Interviewer: What surface does this nanobody cover?

Designer: A patch of loops and neighbouring helices on a STAS/SEC14 domain-containing protein from Sphingomonas. Every structure and outcome here is a computed prediction, not a measurement.

Interviewer: The target sequence is: MYRVRFRKDLNLLDIEWLAMFEPDRVGDYARKLRDEFDAEGFVPGYLLRMDMRRSGVQAQEAVRAFRRHFAGFPQASRIAVVTESAIARMQVRREMTQPYLRIFERAEGALTWLLRR

The starting nanobody is: QVQLVETGGGLVQPGGSLRLSCTASGYTFGNDMMNWVRQAPGKGLEWLSGINGAGGNTYYVDSVKGRFTISRDNAKNTLYLQMNSLQPDDTAVYFCARSEMRRGRYVKEYWGQGTQVTVSS

Predicted complex (target, then binder):
């Protein structure tokens, strides 16, 4: 369903969503991610890449679950979302209003942007 | 090559209703998420509504919730949008879009050519 890498050398949380989430699995995902985030010594101000090329859009019930379970999650300093889907882009823009979020079609361009000073 | 065709657009008075249809050809409805998207003159695309492959879950943006109803008939390979209480701000080209999913994984996206809806007194 997802793949997560914590790149301490880059201060990067690197996430790939491999499929749509079932709404009742979002809480488990959030708990596991937070436990690993803390265990890896990450703090607010990290870089986040979210690769959505395989997941596309999420169901509304899943979106509500994401909002609930991630409300207190430590803030990233930059968020790069990767998707080629116009529909997923519209969902991201509606649901994620952070001014430090950008959307890219390719993972390489997203990483380059994230690593800029 | 277009595989989705929208019909049912036209001119309607404020407060009126229209029912849009989108018929898929060369493709059998499955677990794909189907969507309605519109583009008003001089504006970007706006996602309005979606429905999953089983038809049990429907999704709406707040601006159309309560006025628009999405539904699908998998036996007819047809997606519908019932639009009630139409206002001039609803004037747009309306597109049907298919998000091809395989075991919950996004594969690619298909779009129709669109149908014009004009709300004018």
């Amino acid at each position: 369903m997802y793949r997560v890498r914590f790149r301490k050398d880059l201060n990067l949380l690197d996430i790939e969503w491999l499929a749509m989430f079932e709404p009742d699995r979002v809480g488990d995902y959030a708990r596991k991610l937070r436990d690993e985030f803390d265990a890896e010594g990450f703090v607010p101000g990290y870089l986040l890449r979210m690769d959505m090329r395989r997941s596309g859009v999420q169901a509304q019930e899943a979106v509500r679950a994401f909002r609930r379970h991630f409300a207190g999650f430590p803030q990233a300093s930059r968020i790069a979302v990767v998707t080629e889907s116009a529909i997923a882009r519209m969902q991201v823009r509606r649901e994620m209003t952070q001014p430090y979020l950008r959307i890219f079609e390719r993972a390489e361009g997203a990483l380059t942007w994230l690593l800029r000073r | 090559q277009v595989q989705l065709v929208e019909t049912g657009g036209g001119l309607v008075q404020p407060g009126g209703s229209l029912r849009l249809s989108c018929t898929a050809s060369g493709y059998t409805f499955g677990n794909d998420m189907m969507n309605w998207v519109r583009q008003a003159p001089g504006k970007g695309l706006e996602w309005l509504s979606g429905i999953n492959g089983a038809g049990g879950n429907t999704y709406y943006v707040d601006s159309v919730k309560g006025r628009f109803t999405i539904s699908r008939d998998n036996a007819k390979n047809t997606l519908y949008l019932q639009m009630n209480s139409l206002q001039p701000d609803d004037t747009a080209v309306y597109f049907c879009a298919r998000s091809e999913m395989r075991r919950g994984r996004y594969v690619k996206e298909y779009w129709g050519q669109g149908t014009q809806v004009t709300v004018s007194s």

With each chain numbered sequentially, not by an antibody scheme, how do they meet?

Designer: The binder's framework residues Val37, Leu45, Trp47 and Trp111 cover target Ile87 and Met90. Its CDR1 loop touches target Val57 and Ile87, CDR2 meets Ala59 and Gln60, and CDR3 reaches the target around Arg54 and Ser85.

Interviewer: Take Arg105Ile with Glu109Val, in the binder's CDR3. Arg105 grazes target Leu18 and Arg54, while Glu109 hydrogen-bonds to target Ser85 and the Ala86 backbone. Will the variant engage more strongly?

Designer: No, less strongly, by prediction, and it has no reliable pose. Valine cannot make glutamate's side-chain hydrogen bonds, a plausible cause, though the substitutions are not separated.

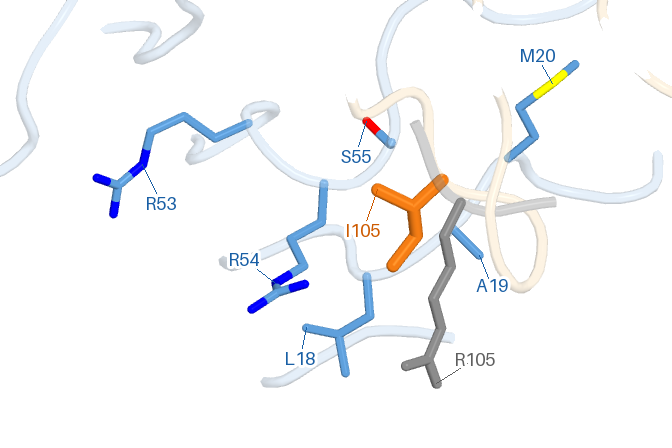
Arg105Ile is overlaid on the earlier pose near target Leu18 and Arg54, with the old side chain gray, the new one orange and target residues blue. Throughout, dashed lines are the polar contacts of just the one model drawn; the text follows the consensus of the predictions, so the two can differ.

Interviewer: Ser99Ala with Arg105Tyr changes CDR3 residues that brush target Ile87 and Arg54, respectively. Is this a better binder than the incumbent, our best so far?

Designer: No, they are predicted to be on par. Ala99 has no lasting contact, Tyr105 rests against target Arg54, and binder Trp111 gains target Met90. Added contact need not bring added benefit.

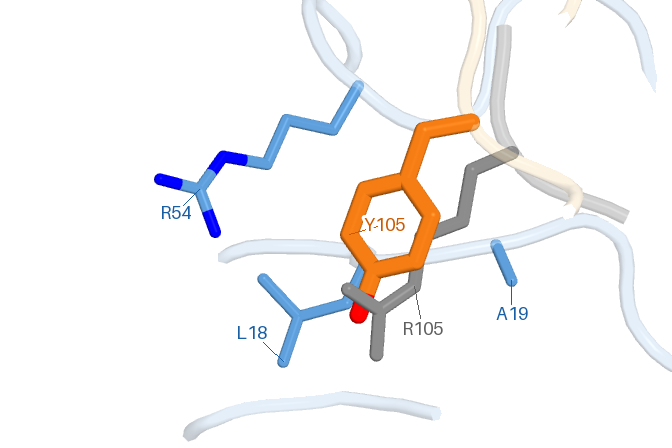
Arg105Tyr is shown with target Leu18, Ala19 and Arg54.

Interviewer: Now Arg105Tyr comes with Tyr106His. Tyr106, in CDR3, lies against target Gly56 and Ser85 and hydrogen-bonds backbone to backbone with Arg54. Which way, if any, does binding move?

Designer: Downward in the prediction, with the placement uncertain. Since Tyr105 is tolerated in the previous pairing, the smaller, more polar histidine is the likelier cause.

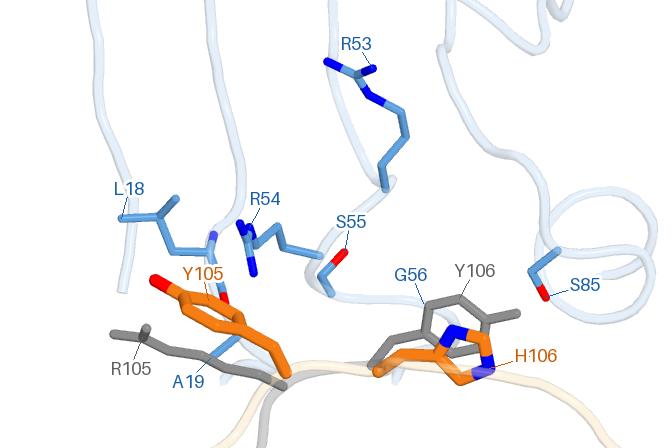
Tyr106His and Arg105Tyr are overlaid on the earlier pose near target Arg54, Gly56 and Ser85.

Interviewer: Tyr59, in the binder's CDR2, touches target Ala59 and Gln60. Does binding rise after Tyr59Arg with Tyr106Val?

Designer: No, predicted binding falls, and no dependable pose emerges. Both substitutions remove an aromatic ring from the interface, so either could be responsible.

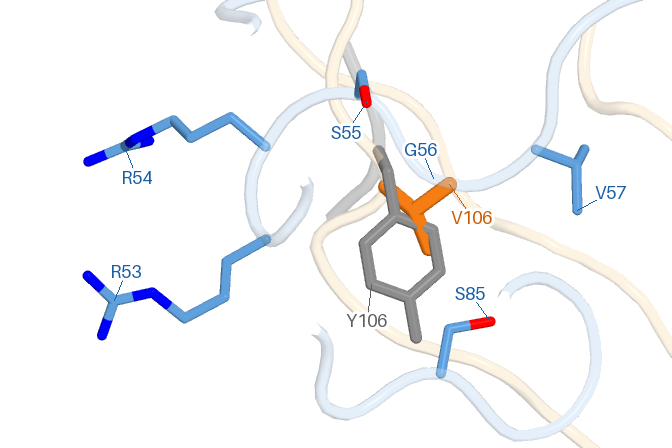
Tyr106Val is overlaid on the earlier pose near target Arg54, Gly56 and Ser85.

Interviewer: Is Tyr106Pro alone, at the residue bonded to target Arg54, bad news?

Designer: Yes, it is bad news for predicted binding. The pose is unresolved, but proline lacks a backbone NH, restricts the loop and removes the aromatic ring, any of which could disturb that pairing.

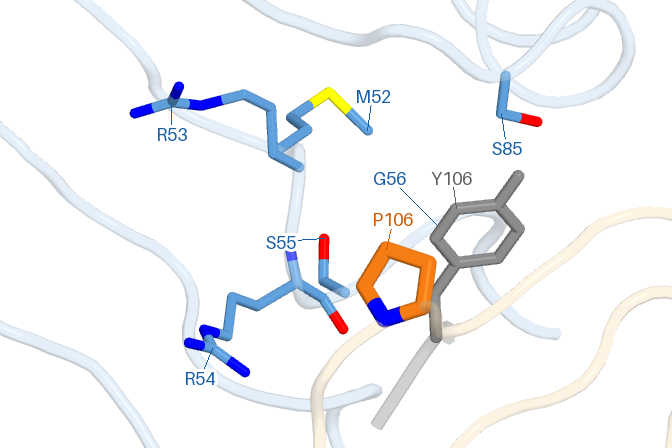
Tyr106Pro is overlaid on the earlier pose near target Arg54 and Gly56.

Interviewer: Tyr106Thr with Glu109Phe replaces the binder residues touching target Ser85. Will that strengthen engagement?

Designer: No, modelled engagement weakens, without a trustworthy pose. Phenylalanine cannot supply glutamate's hydrogen bonds, and threonine probably covers less surface than tyrosine.

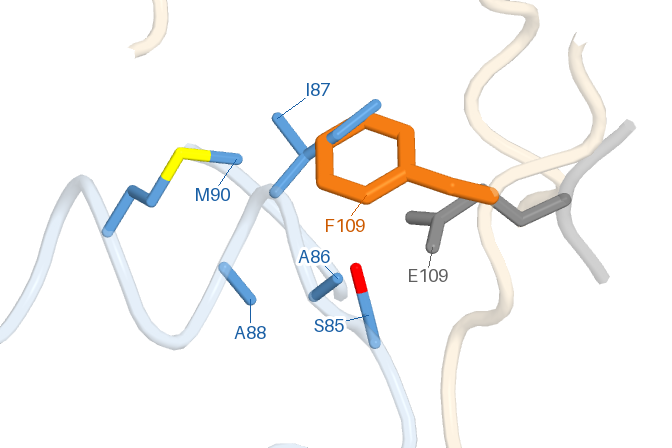
Glu109Phe is overlaid on the earlier pose near target Ser85, Ala86 and Ile87.

Interviewer: Arg105Ile with Glu109Asn keeps a polar group where the glutamate bonds to target Ser85. Does it beat the incumbent?

Designer: No, it is predicted to be a poorer binder, and its position is unclear. Polarity without negative charge may be insufficient, although Ile105 could also be to blame.

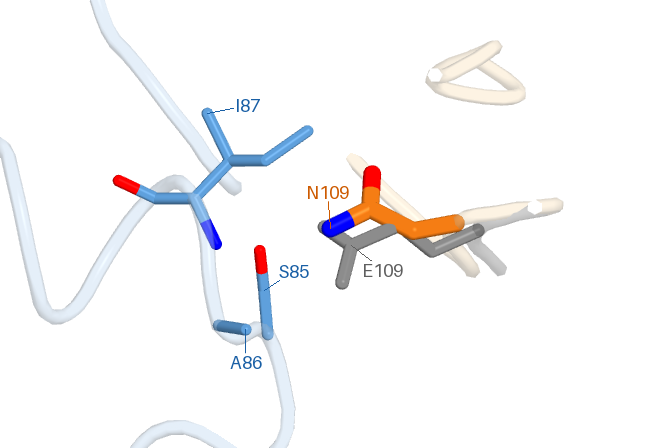
Glu109Asn is overlaid on the earlier pose near target Ser85, Ala86 and Ile87.

Interviewer: Tyr106Phe removes only the hydroxyl from the ring beside target Gly56 and Ser85. In what direction does binding move?

Designer: Predicted binding stays put. Phe106 keeps that packing and the backbone bond to target Arg54, suggesting that the ring matters and the hydroxyl is dispensable.

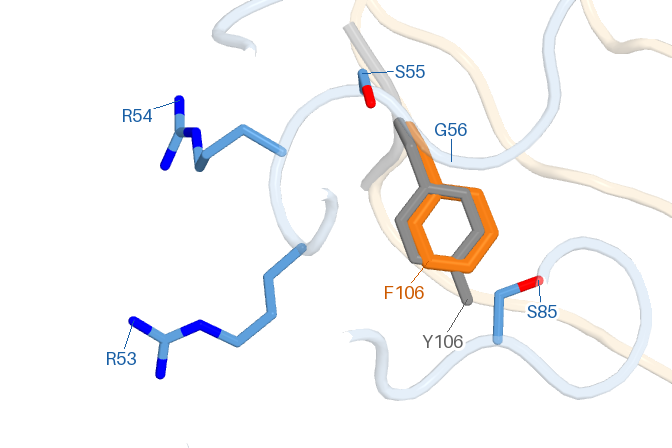
Tyr106Phe is shown with target Arg54, Gly56 and Ser85.

Interviewer: Binder Asn57, in CDR2, skims target Glu61, and Ala97, at the base of CDR3, just reaches target Ile87. Does binding rise after Asn57Arg with Ala97Met?

Designer: No, computed binding falls, so the starting design remains the incumbent. There are no reliable contacts to explain it, though methionine may crowd a space that suits alanine.

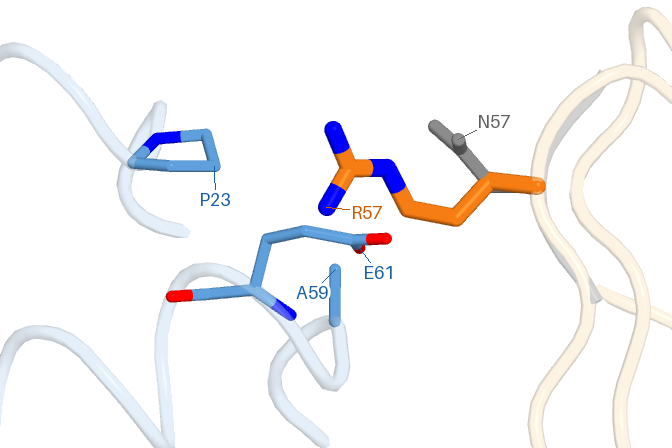
Asn57Arg is overlaid on the earlier pose near target Ala59 and Glu61.

Interviewer: Gly104, in CDR3, makes only glancing contact with target Ala19 and Met20. Is Gly104Met bad news?

Designer: No, it is good news for predicted binding, and becomes the incumbent. Met104 hydrogen-bonds backbone to backbone with target Met20 and lies against Met20 and Glu22. Binder Ala97 also settles against target Ile87, and binder Trp111 against target Ala86. Replacing flexible glycine probably steadies the loop while adding nonpolar contact.

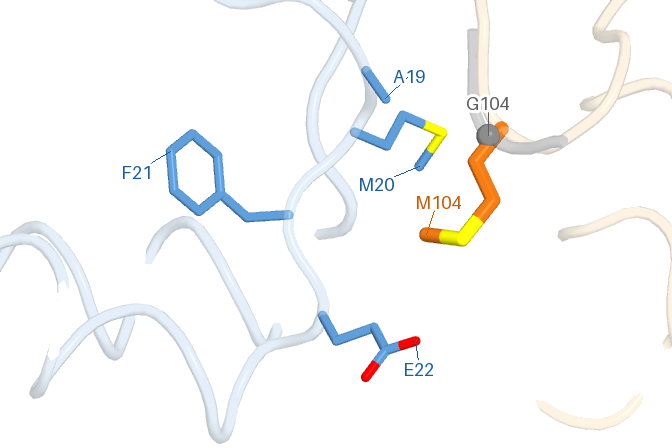
Gly104Met is shown with target Ala19, Met20 and Glu22.

Interviewer: Binder Ala97 now touches target Ile87, and Glu109 bonds to target Ser85 and the Ala86 and Ile87 backbone. Will Ala97Arg with Glu109Thr engage more strongly?

Designer: No, far less strongly in the prediction, with no credible pose. Arginine may force bulk and charge against a nonpolar residue, while threonine probably cannot maintain the acid's bonds.

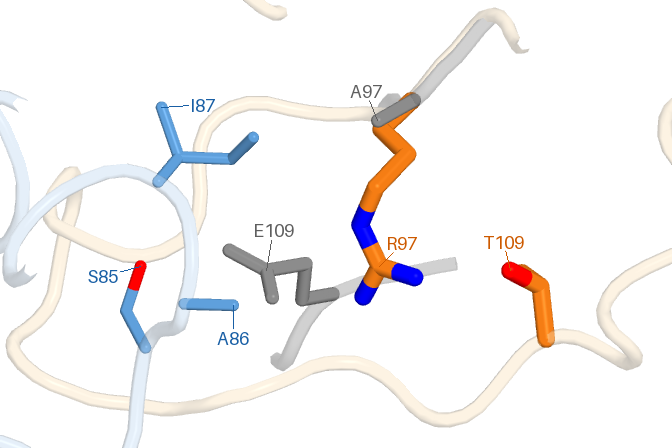
Glu109Thr and Ala97Arg are overlaid on the earlier pose near target Ser85 and Ile87.

Interviewer: Met104Gly with Tyr106Arg alters the residues paired with the target backbone at Met20 and Arg54. Is this the better binder?

Designer: No, it is predicted to be far poorer, and cannot be placed with confidence. It undoes the methionine's gain, and losing the aromatic ring probably adds to the cost.

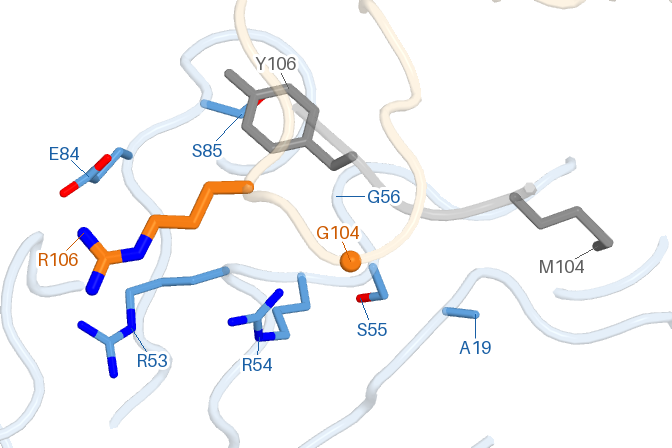
Tyr106Arg and Met104Gly are overlaid on the earlier pose near target Ala19, Arg54 and Ser85.

Interviewer: In the incumbent, Tyr59 touches target Gln60 and hydrogen-bonds to Glu61, while CDR3's Met101 touches target Met20. Where does Tyr59His with Met101Phe move binding?

Designer: Upward, by prediction, and both are carried forward. His59 keeps only target Gln60, while Phe101 spans target Met20 and Val57. Binder Arg105 loses a hydrogen bond to the target's Leu18 backbone, and Trp111 leaves target Ala86. The phenyl ring's nonpolar packing may outweigh those losses, but neither substitution is isolated.

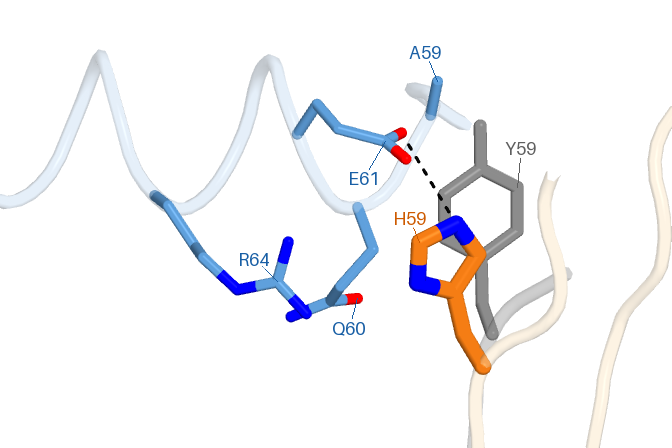
Tyr59His is shown with target Gln60 and Glu61.

Interviewer: Binder Asn52, in CDR2, has no stable contact, and Arg105 sits near the target's similarly charged Arg54. Does binding rise after Asn52Asp with Arg105Phe?

Designer: No, predicted binding falls sharply. Asp52 finds no steady partner, and Phe105 only grazes target Arg54. Binder Trp111 gains target Ile87, but Ala97 loses it, and Met104 loses its packing against target Met20. CDR3 may have shifted, though the contacts do not show which substitution is responsible.

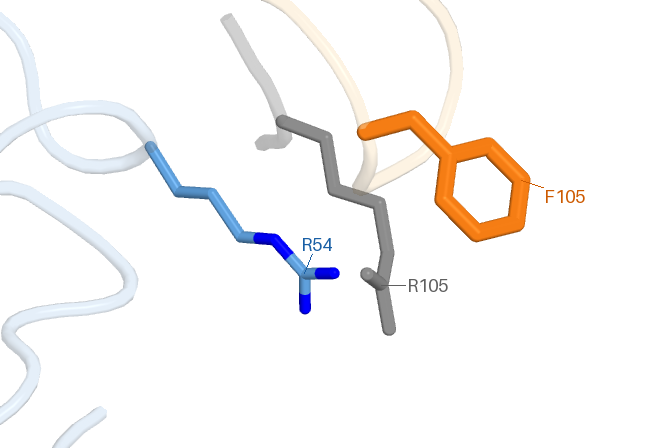
Arg105Phe is shown near target Arg54, with the old binder overlaid on the new pose.

Interviewer: Binder Met33, in CDR1, touches target Val57, and His59 touches target Gln60. Is Met33Leu with His59Ser bad news?

Designer: Neither good nor bad for predicted binding, so the incumbent stays. Leu33 meets target Met20 instead, and Ser59 still reaches Gln60, suggesting some latitude at both positions.

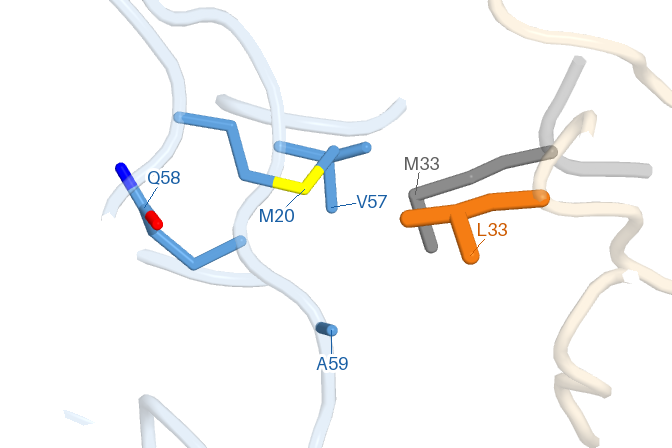
Met33Leu is shown with target Met20 and Val57.

Interviewer: Phe101Arg with Arg105Tyr replaces the ring on target Met20 and Val57 and the charge near target Arg54. Will it engage more strongly?

Designer: No, it is expected to engage far less strongly. Yet Arg101 touches target Met20 and bonds to the Ser55 and Val57 backbone, while Tyr105 meets target Leu18 and Ala19. Given the earlier tolerance of Tyr105, I suspect that putting charge on this nonpolar patch costs more than the hydrogen bonds repay.

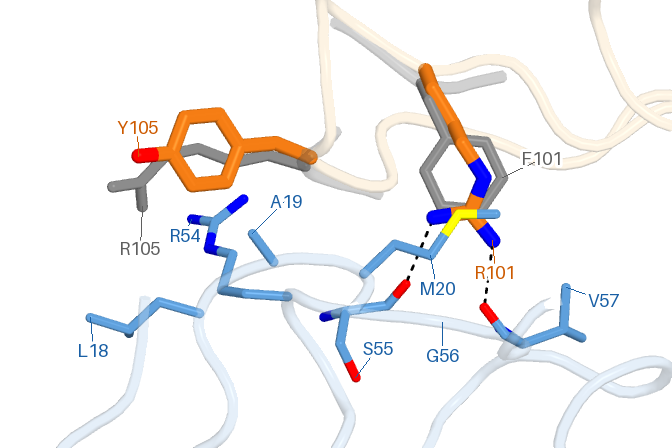
Phe101Arg and Arg105Tyr are shown with target Leu18, Met20 and Val57.

Interviewer: Asn35Ser changes a CDR1 residue touching target Ile87, and Phe101Asp replaces that same ring. Is the pair better than the incumbent?

Designer: No, it is predicted to be much poorer, with no settled pose. Negative charge seems no more welcome than positive at binder position 101, although Ser35 may contribute.

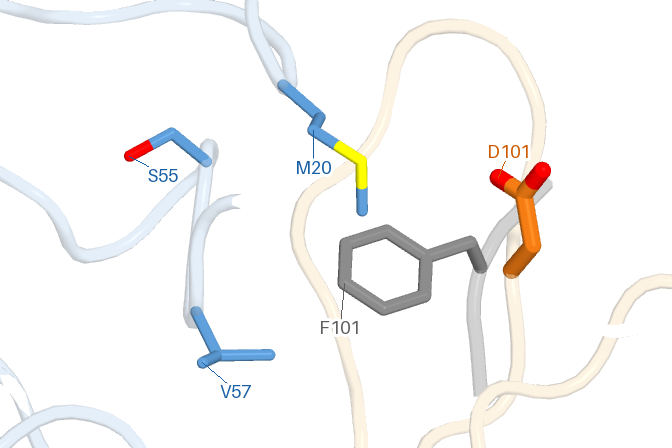
Phe101Asp is overlaid on the earlier pose near target Met20 and Val57.

Interviewer: Arg105Gln removes the charge near target Arg54, and Glu109Asp shortens the acid bonded to target Ser85, Ala86 and Ile87. Which way does binding move with both?

Designer: Upward in the prediction, making this the incumbent. Gln105 rests on target Ala19, and Asp109 keeps the hydrogen bonds. Binder Asn52 gains a bond to target Glu61 and Trp111 meets target Ile87, while binder Asn35 loses Ile87 and Tyr106 loses target Ser55. Reduced repulsion, a better-fitting acid, or both could explain the gain.

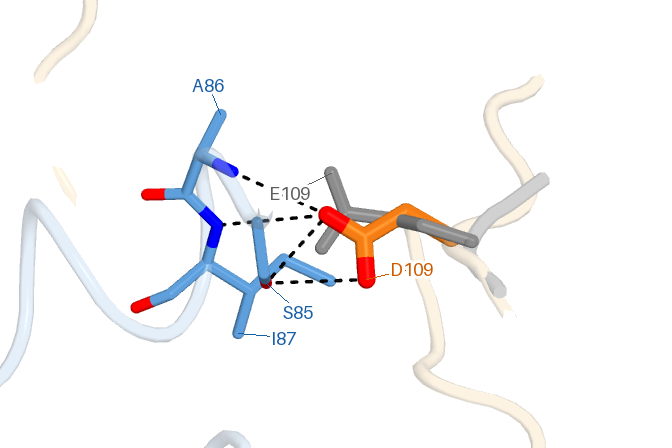
Glu109Asp is shown with target Ser85, Ala86 and Ile87.

Interviewer: Tyr106Thr with Asp109Phe replaces the ring against target Arg54 and Gly56 and the acid bonded to Ser85. Is that bad news?

Designer: Yes, very bad news for predicted binding, and the pose is undetermined. As with the earlier threonine and phenylalanine pairing, losing both ring and acid is the likely reason.

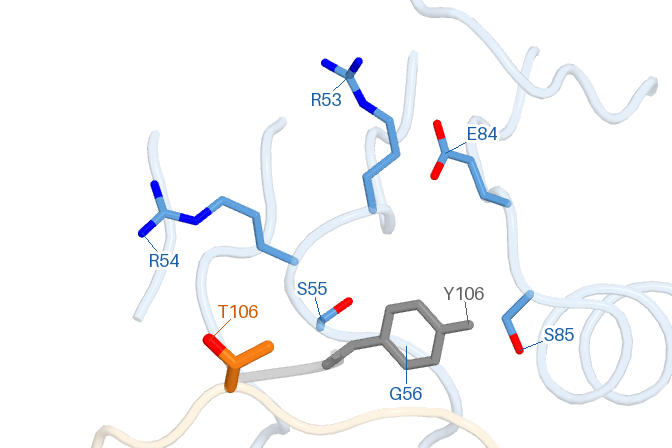
Tyr106Thr is overlaid on the earlier pose near target Arg54, Gly56 and Ser85.

Interviewer: Which design is best overall?

Designer: The one carrying Tyr59His, Met101Phe, Gly104Met, Arg105Gln and Glu109Asp. It is predicted to bind far better than the start, with a confidently modelled interface.

Its sequence is: QVQLVETGGGLVQPGGSLRLSCTASGYTFGNDMMNWVRQAPGKGLEWLSGINGAGGNTHYVDSVKGRFTISRDNAKNTLYLQMNSLQPDDTAVYFCARSEFRRMQYVKDYWGQGTQVTVSS

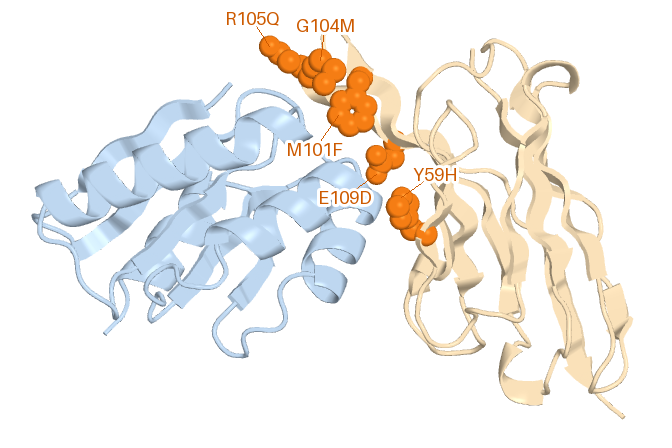
The final complex shows the target in pale blue and the binder in pale orange, with side chains that differ from the start as orange spheres.

Interviewer: What does this target want from a binder?

Designer: The predictions favor a CDR3 that pairs with the target backbone at Met20 and Arg54, using methionine at binder position 104 and tyrosine or phenylalanine at 106. Single substitutions support those choices. Paired ones suggest a nonpolar side chain, such as phenylalanine, at 101 over target Met20 and Val57, neutral glutamine at 105, and an acid at 109 for target Ser85 and the adjoining backbone.

Around that core, binder Val37, Trp47, Ala97 and Trp111 cover target Ile87 and Met90, while polar CDR2 residues meet target Gln60 and Glu61. The predictions argue against glycine at binder position 104 and proline at 106 and, with the uncertainty of paired substitutions, against bulk at 97, charge at 101, giving up the six-membered ring at 106, or losing the acid at 109.